Minibinder edits against a Crp/Fnr family regulator

The target is a Crp/Fnr family transcriptional regulator from Desulfobacterales, possibly a single domain of the full protein.

Target sequence: MPADIQTIKTFELFKDLKPEELEQLAALMHPIRITEGEVLTRRTDPAHSFYVVLSGNYMIYFKEGRAFTLHNRGDIIGMATVITPFRYRGTTVALTDGEVLEIAGDKFLDLIQSDAALGDRLMHRLNDILAERTVFPEGKKPPETVEAD

Starting binder, 71 residues: SKELIKLLKKVVKEIKNDGDDDKEFAKDLVKLYNKYLKQYIEIEITEDNKLILINEKGEKEEVDIDDDSDQ

The predicted pose of the binder on its target:
């Protein structure tokens, strides 16, 4: 069953898209139920799908020891699906039962390649979302070095 | 909170190790989160094995996972 257009048009990634663009994206997005404890992405695995949160709470963690939750409707999991080398950089675990929209990466990339204007807008928005994740966590920069007494 | 420290040590070790992403670790992570960490949105493990917990307001708490004298 394809995604509900009235739902996806409210997501930051998909806002202000034309009706026909929303229909193309909704056709690529499929709701799936997620069970508490389920692993959605695994670090270093090939990134075949990304996900948009509809409900539930999820945690992604990285090798360098950072972890953060993804808990807002419209949050995106697994953006490595469209970023070289197309391997997940984090492992995502469902902290609760929930529901997500799954998007196959190859189909999303086909759409982006077939429509350059849409593709440029979507990729810009994805980059903005990634930048927000790297700026707001405590690790904006490490503490400075040694200080003499 | 000795139980918290023990679980935190286990989860920190698994996060830092390559290749141990099985269902058993996911269960430990969910248990830790639901029992102790629900108010936090971000976790950072420092090089000196401290856990920095950040809530939705951006307020930080620090837990020393190498020392179980905290209660």
């Amino acid at each position: 069953m394809p995604a509900d257009i009235q739902t996806i048009k409210t997501f930051e990634l998909f806002k202000d898209l034309k009706p026909e663009e929303l229909e193309q994206l909704a056709a690529l997005m499929h709701p799936i139920r997620i069970t508490e404890g389920e692993v959605l992405t695994r670090r270093t695995d090939p990134a075949h799908s990304f996900y948009v949160v509809l409900s539930g709470n999820y945690m992604i963690y990285f090798k360098e020891g950072r972890a953060f939750t993804l808990h807002n409707r419209g949050d995106i999991i697994g953006m490595a699906t469209v970023i070289t080398p197309f391997r997940y950089r984090g492992t995502t675990v469902a902290l609760t039962d929930g529901e997500v929209l799954e998007i196959a990466g190859d189909k999303f990339l086909d759409l982006i390649q077939s429509d350059a204007a849409l593709g440029d807008r979507l990729m810009h928005r994805l980059n903005d979302i990634l930048a927000e994740r790297t700026v707001f966590p405590e690790g904006k920069k490490p503490p400075e070095t040694v200080e003499a007494d | 909170s000795k139980e918290l420290i023990k679980l935190l040590k286990k989860v920190v070790k698994e996060i830092k190790n390559d290749g141990d992403d099985d269902k058993e670790f996911a269960k430990d992570l969910v248990k830790l989160y639901n029992k102790y960490l629900k108010q936090y949105i971000e976790i950072e493990i420092t090089e000196d094995n401290k856990l920095i917990l950040i809530n939705e307001k951006g307020e930080k708490e620090e837990v020393d996972i190498d020392d179980d004298s905290d209660q």

The site includes an exposed strand, target Gly65 to Thr69, beside a hydrophobic patch formed by target Met59, Tyr61, Val93 and Leu95. Initially, the binder's first strand pairs with that strand through the backbones of Ile41, Ile43 and Ile45, while its second helix covers the patch with Phe25, Ala26, Leu29, Val30 and Tyr33.

The effect of each sequence change is inferred by computation, so structures and outcomes alike are predicted, not measured. Each mutant is built on and compared with the reference, the best design so far. All edits are in the binder.

1. Applied to the reference, Asp22Glu is predicted to be binding-neutral. Asp22, in the second helix, has no steady target contact. The longer glutamate reaches target Val39 and Arg42 and forms a salt bridge with the arginine, though without evident benefit. The edit is not kept.

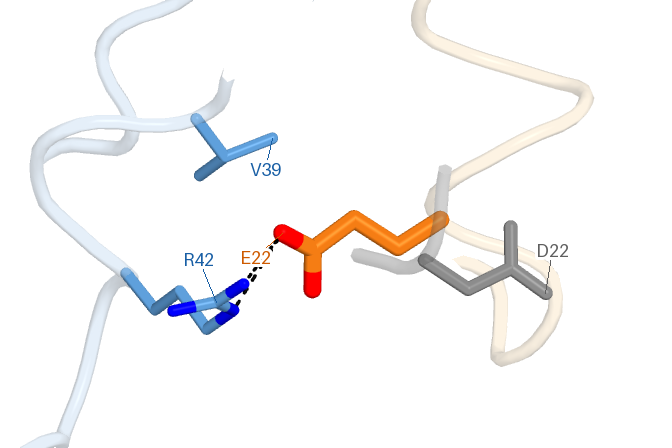
Asp22Glu beside target Val39 and Arg42, with the old side chain gray, the new one orange and target residues blue. Here and below, any dashes link polar atoms that lie close in one sampled model; a bond that most other predictions lack is treated as absent in the text.

2. In the Ala26Leu/Tyr33Gln/Glu42Ala mutant, predicted recognition of the target is poorer. Leu26 keeps alanine's contact with target Val93 but not Gly37. Gln33 preserves the hydrogen bond to target Asn57, while Ala42 gives up the salt bridge to target Arg66. The binder shifts, changing its strand pairing and separating its Leu29 from target Met59. Looser coverage of the patch may be the cost, but no single edit can be blamed.

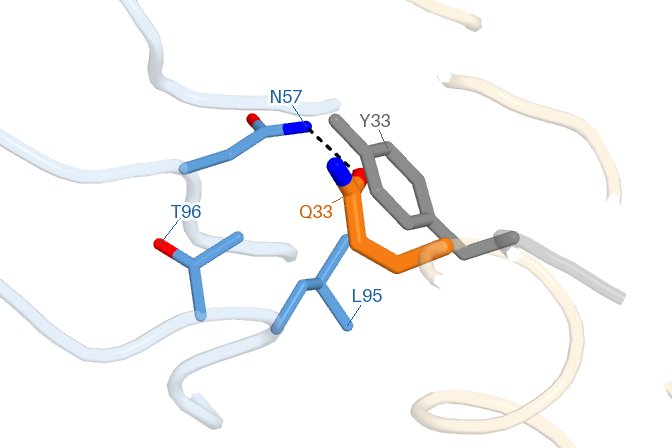
Tyr33Gln with target Asn57, Leu95 and Thr96, the old binder laid onto the new pose.

3. With Ala26Ser/Leu29Arg/Ile43Thr/Glu44Val included, the binder is expected to fall far short of the reference. No reliable bound structure emerges. Ala26, Leu29 and Ile43 all rest on the hydrophobic patch in the reference, whereas Glu44 only grazes the target. Putting a charge and hydroxyl groups against nonpolar surface is a plausible cause, since they must shed water to sit there.

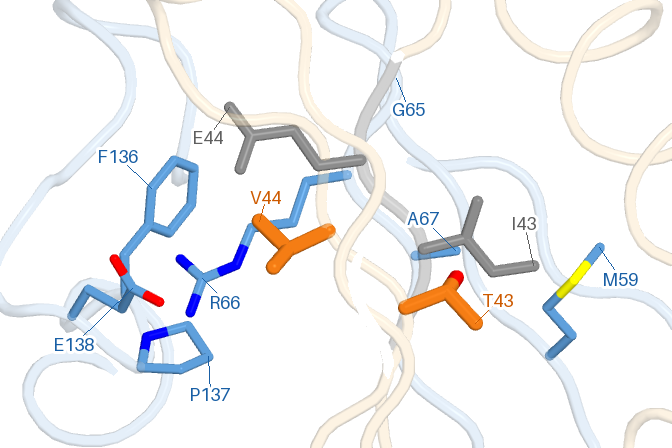
Glu44Val and Ile43Thr near target Met59, Gly65, Arg66 and Ala67.

4. Against the target, the Asn17Arg/Asp18Asn/Tyr33Lys/Glu44Pro form is predicted to perform far worse than the reference. Its placement is uncertain, so only the old contacts offer clues. Binder loop residues Asn17 and Asp18 engage target Arg43, and the edits make that loop more positive beside a positive partner. Lys33 removes the ring lying on target Leu95, and proline may distort the pairing strand.

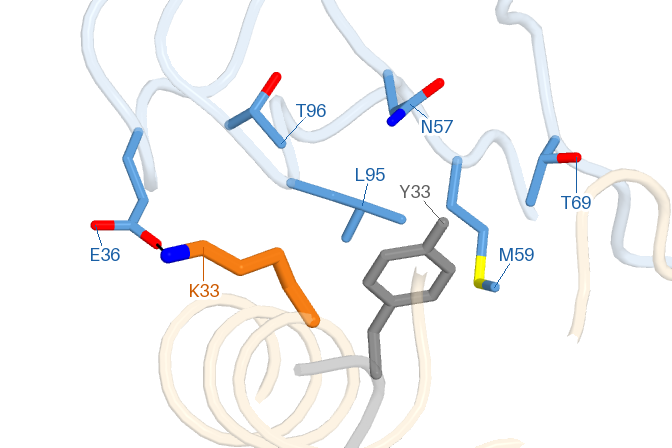
Tyr33Lys among target Asn57, Met59, Thr69 and Leu95.

5. Introducing Glu42Leu/Ile45Met/Glu56Lys lowers the binder's predicted affinity. Leu42 still lies against target Arg66 and Phe68, and the salt bridge to Arg66 passes to binder Glu44. Met45 keeps the backbone bond to target Gly65 but loses the packing there, and Lys56 loses a faint contact with target His71. Binder Ile43 also leaves target Met59, so a less snug strand may explain the decline.

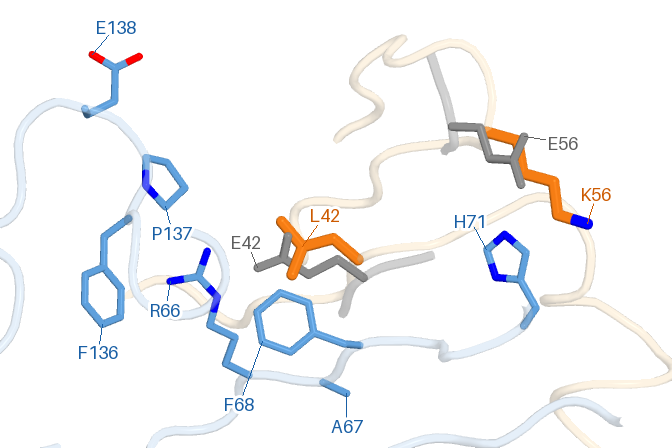
Glu42Leu and Glu56Lys near target Arg66, Phe68 and His71.

6. Applied to the reference, Asp18Trp/Tyr40Thr/Lys60His is predicted to disfavor binding strongly. The complex cannot be modelled with confidence. Trp18 replaces the salt-bridge partner of target Arg43 with a bulky, uncharged ring. Tyr40 only brushes target Thr69 in the reference and Lys60 has no steady contact, so effects on the binder's own fold are also possible.

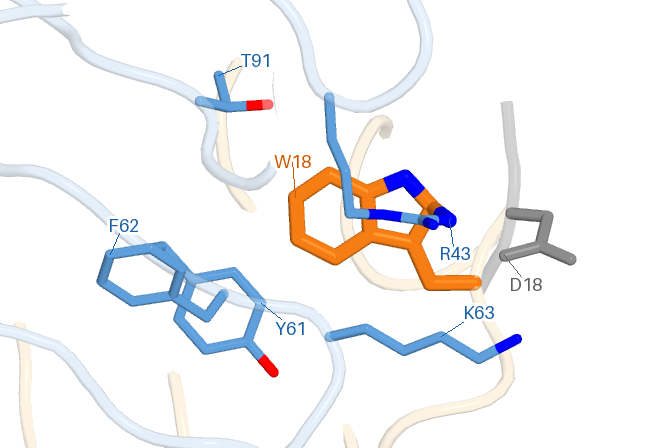
Asp18Trp near target Arg43, Tyr61 and Lys63.

7. In the Tyr33Phe/Ile45Gln/Ile54Asp mutant, predicted recognition is much poorer. No dependable pose is found. Phe33 lacks the hydroxyl available to bond with target Asn57, and Gln45 makes a strand position beside target Gly65 polar. Ile54, in the second strand, has no steady target contact, but a charge there could destabilize the binder itself.

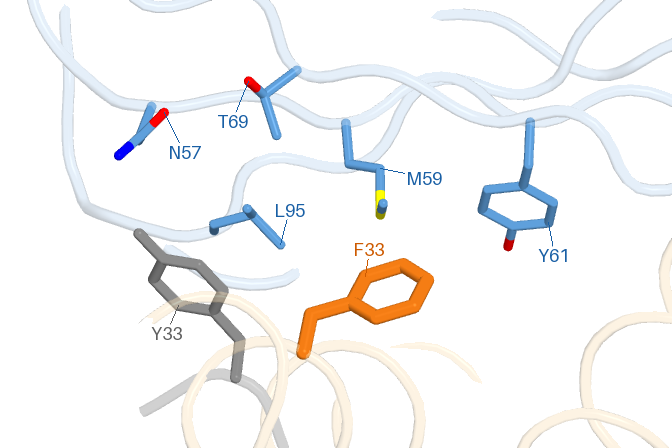
Tyr33Phe near target Asn57, Met59 and Leu95.

8. With Phe25Leu/Val30Lys/Leu32Met/Glu42Ile included, the binder is expected to track the reference closely. Leu25 takes over the contact with target Tyr61, and position 32 stays out of the interface. Lys30 loses valine's packing on target Glu36 and Leu95, and Ile42 cannot bridge to target Arg66. The pose shifts, bringing binder Lys16 against target Glu64 and Gly65 and binder Ile41 to target His71. Gains and losses may cancel, and the edits are not kept.

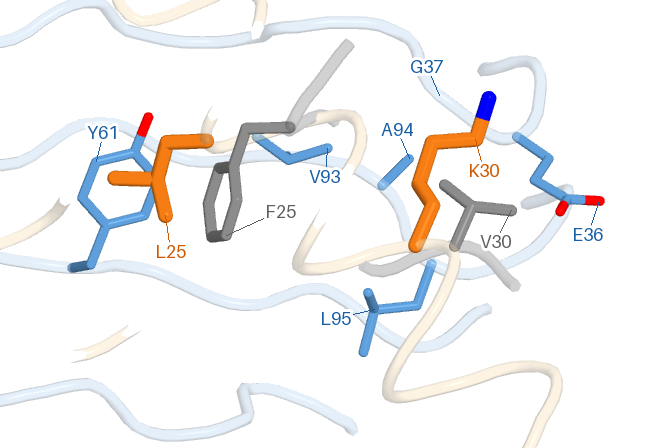
Val30Lys and Phe25Leu with target Glu36, Tyr61 and Leu95.

9. Against the target, the Ile15Asp form is predicted to perform on a par with the reference. Ile15, in the first helix, lies against target Tyr61 and Gly65, whereas aspartate makes no steady contact. Binder Asp18 also loses target Arg43, and binder Tyr33 trades its bond to target Asn57 for contact with Thr69. The contacts do not explain why these losses are tolerated. The reference stands.

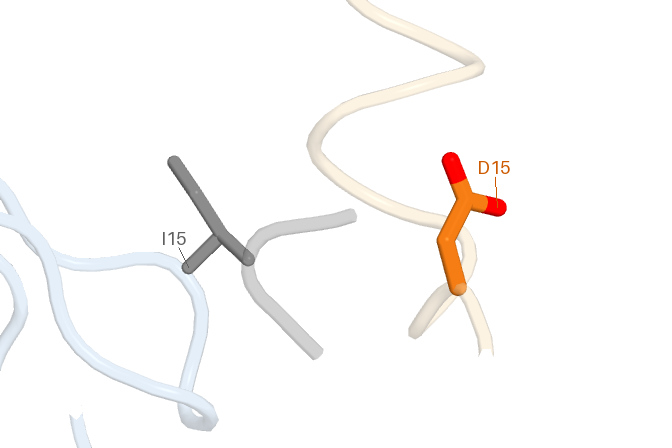
Ile15Asp, with the old binder laid onto the new pose and no target residue close enough to draw.

10. Introducing Glu42Ile leaves predicted affinity about the same. The strand residue exchanges its contacts with target Arg66 and Phe68 for packing on target Phe136, and binder Glu56 gains a hydrogen bond to target His71. The salt bridge from position 42 therefore appears replaceable. The edit is not kept.

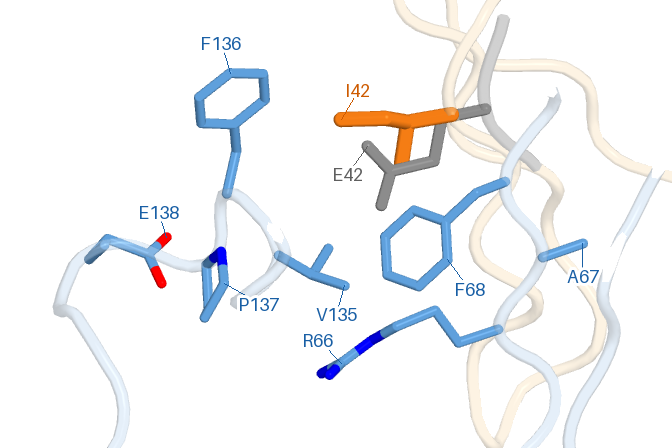
Glu42Ile near target Arg66, Phe68 and Phe136.

11. Applied to the reference, Asp20Glu/Leu29Val/Glu42Lys is predicted to favor binding. Loop position 20 remains out of contact, and the smaller Val29 only skims the patch. Lys42 lies against target His71, away from Arg66, which would tend to repel it. The strand pairing slides by two residues: binder Ile41 moves from target Thr69 to His71, and binder Ile43 from target Ala67 to Thr69. Binder Lys16 also reaches target Gly65. Similar shifts bring no gain in mutants 2 and 8, so the slide alone does not explain the result. This mutant becomes the reference.

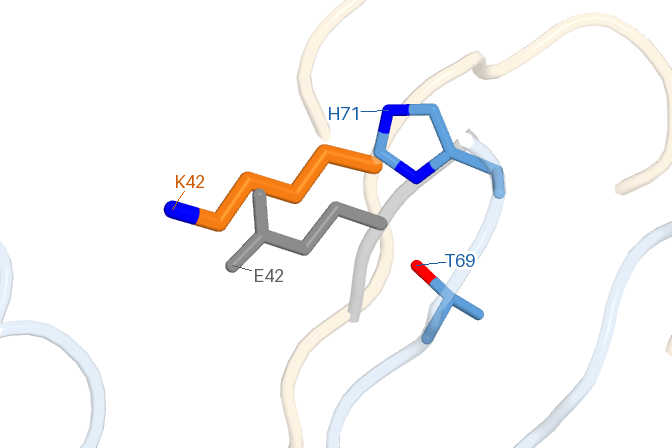
Glu42Lys with target Thr69 and His71, the old binder laid onto the new pose.

12. In the Lys16Trp mutant, predicted recognition is poorer. In the new pose, Lys16 in the first helix lies along target Glu64 and Gly65. Tryptophan loses both contacts and only grazes target Phe62 and Lys63. A flexible, positive side chain probably suits this turn, with its acidic residue, better than a rigid ring does.

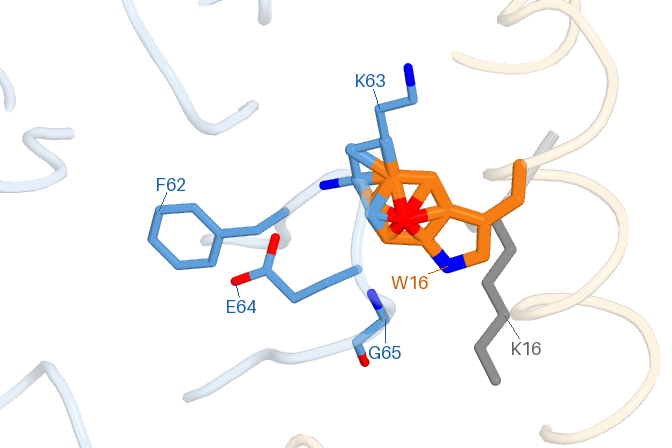
Lys16Trp beside target Phe62, Lys63, Glu64 and Gly65.

13. With Glu20Asp/Val30Lys/Lys60Glu included, the binder is expected to underperform the reference by a wide margin. Lys30 keeps valine's contact with target Glu36 and adds a salt bridge, and the second helix gains packing on the patch. Position 20 stays out of contact, and Glu60 loses only a faint touch on target Pro137. These contacts do not account for the drop, and they show that an added salt bridge need not mean a better design.

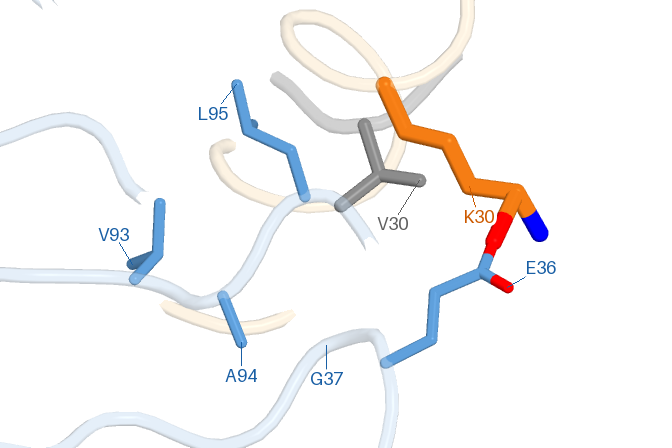
Val30Lys near target Glu36, Gly37 and Leu95.

14. Against the target, the Gly19Leu/Val29Ser/Lys42Ile/Glu47Lys form is predicted to perform far worse than the reference. There is no trustworthy pose to inspect. Ser29 puts a polar group by the patch, and the edits at 42 and 47 replace residues that touch target His71 and target Glu64 and Arg66, respectively. Gly19 has no steady contact, but its loop may need glycine's flexibility.

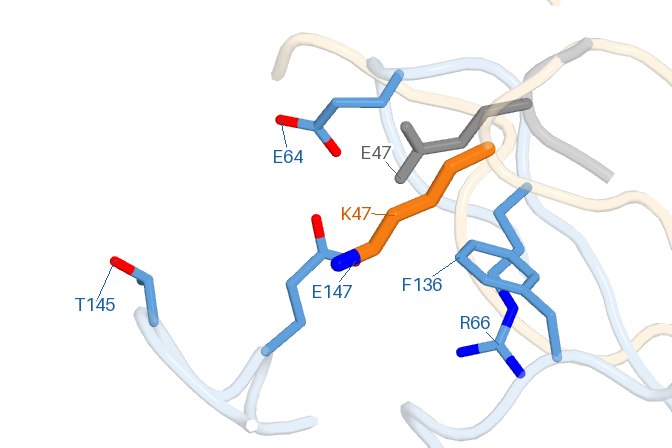
Glu47Lys near target Glu64 and Arg66, the mutant laid onto the earlier design's pose.

15. Introducing Phe25Tyr/Ile45Phe/Thr46Ala sharply lowers predicted affinity. Tyr25 still meets target Tyr61, and Phe45 keeps the backbone bond to target Ala67 while also reaching Met59. Ala46 loses threonine's light contact with target Gly65 and Arg66. Nearby, binder Glu44 loses its salt bridge to target Arg66, and binder Glu47 leaves target Glu64. The larger side chain at 45 may disturb this end of the strand, though that effect is not isolated.

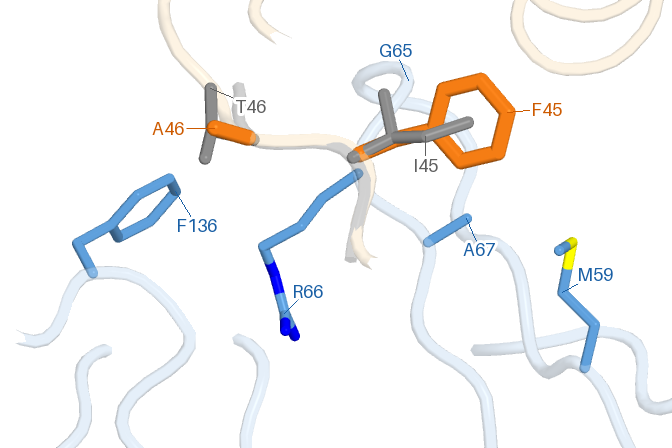
Ile45Phe and Thr46Ala near target Met59, Gly65, Arg66 and Ala67.

16. Applied to the reference, Phe25Leu is predicted to favor binding. Leucine retains the contact with target Tyr61, and binder Val29 now packs against target Met59 and Tyr61. The smaller side chain probably lets the helix settle closer to the patch. The same edit is part of the neutral mutant 8, but with different neighbors. It is carried forward in the new reference.

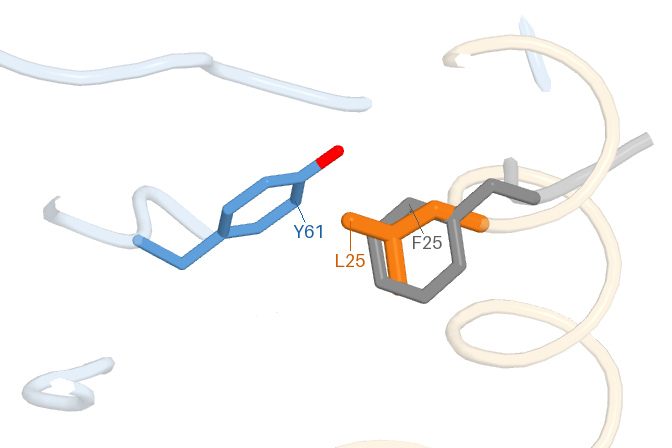
Phe25Leu against target Tyr61.

17. In the Glu14Ser/Asp22Glu/Val29Leu/Glu44Thr mutant, predicted recognition is better. Position 14 stays out of contact. Glu22 keeps the salt bridge that Asp22 makes to target Arg42 in this pose and adds packing on target Val39 and Arg42. The restored Leu29 touches target Tyr61 and Val93 rather than Met59 and Tyr61, while Thr44 eases off target Phe68. Binder Tyr33 gains packing on target Asn57, and binder Asn34 switches its hydrogen bond from target Glu36 to the Leu95 backbone. A better-seated helix is a plausible reason, with no edit separately credited. All four are kept.

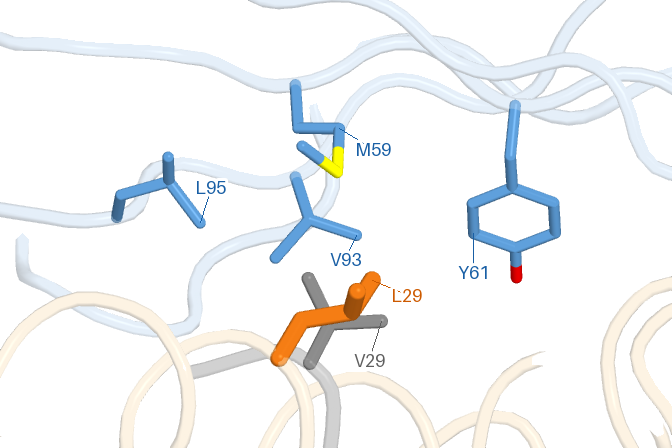
Val29Leu among target Met59, Tyr61, Val93 and Leu95.

Mutant 17 is the best design overall, with a confidently modelled interface and far better predicted binding than the start. Its net edits are Glu14Ser/Asp20Glu/Asp22Glu/Phe25Leu/Glu42Lys/Glu44Thr.

Final binder: SKELIKLLKKVVKSIKNDGEDEKELAKDLVKLYNKYLKQYIKITITEDNKLILINEKGEKEEVDIDDDSDQ

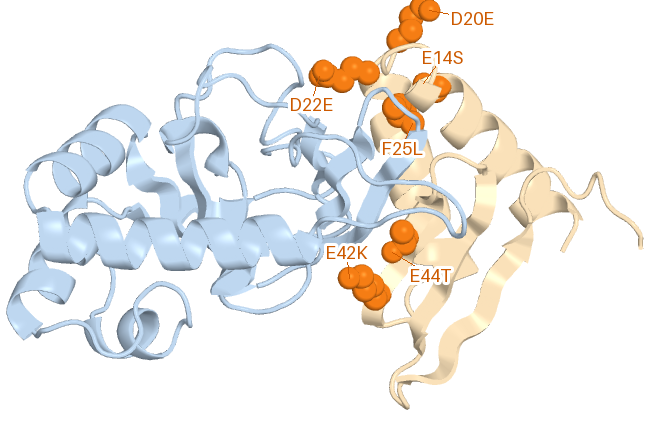
The final complex, with the target pale blue, the binder pale orange and side chains that differ from the start as orange spheres.

For this target, the predictions favor a paired strand beside a helix that covers the hydrophobic patch. Binder Ile41, Ile43 and Ile45 make backbone bonds to target His71, Thr69 and Ala67, and Ile43 also covers target Met59. On the helix, they favor modest nonpolar side chains facing target Tyr61 and Val93: leucine over phenylalanine at 25, alanine at 26, and leucine or valine at 29. Binder Tyr33 suits the patch boundary, packing on target Leu95 while bonding to Asn57.

Around the rim, the favored design places Lys16 by target Glu64, acidic residues at 18 and 22 by target Arg43 and Arg42, and Lys42 by target His71. Individual salt bridges are a poor guide to the outcome. The predictions argue directly against tryptophan at 16. More tentatively, because the evidence comes from combined edits, they argue against polar residues at 29 or 43, proline in the pairing strand, and replacing Ala26, Tyr33 or Ile45.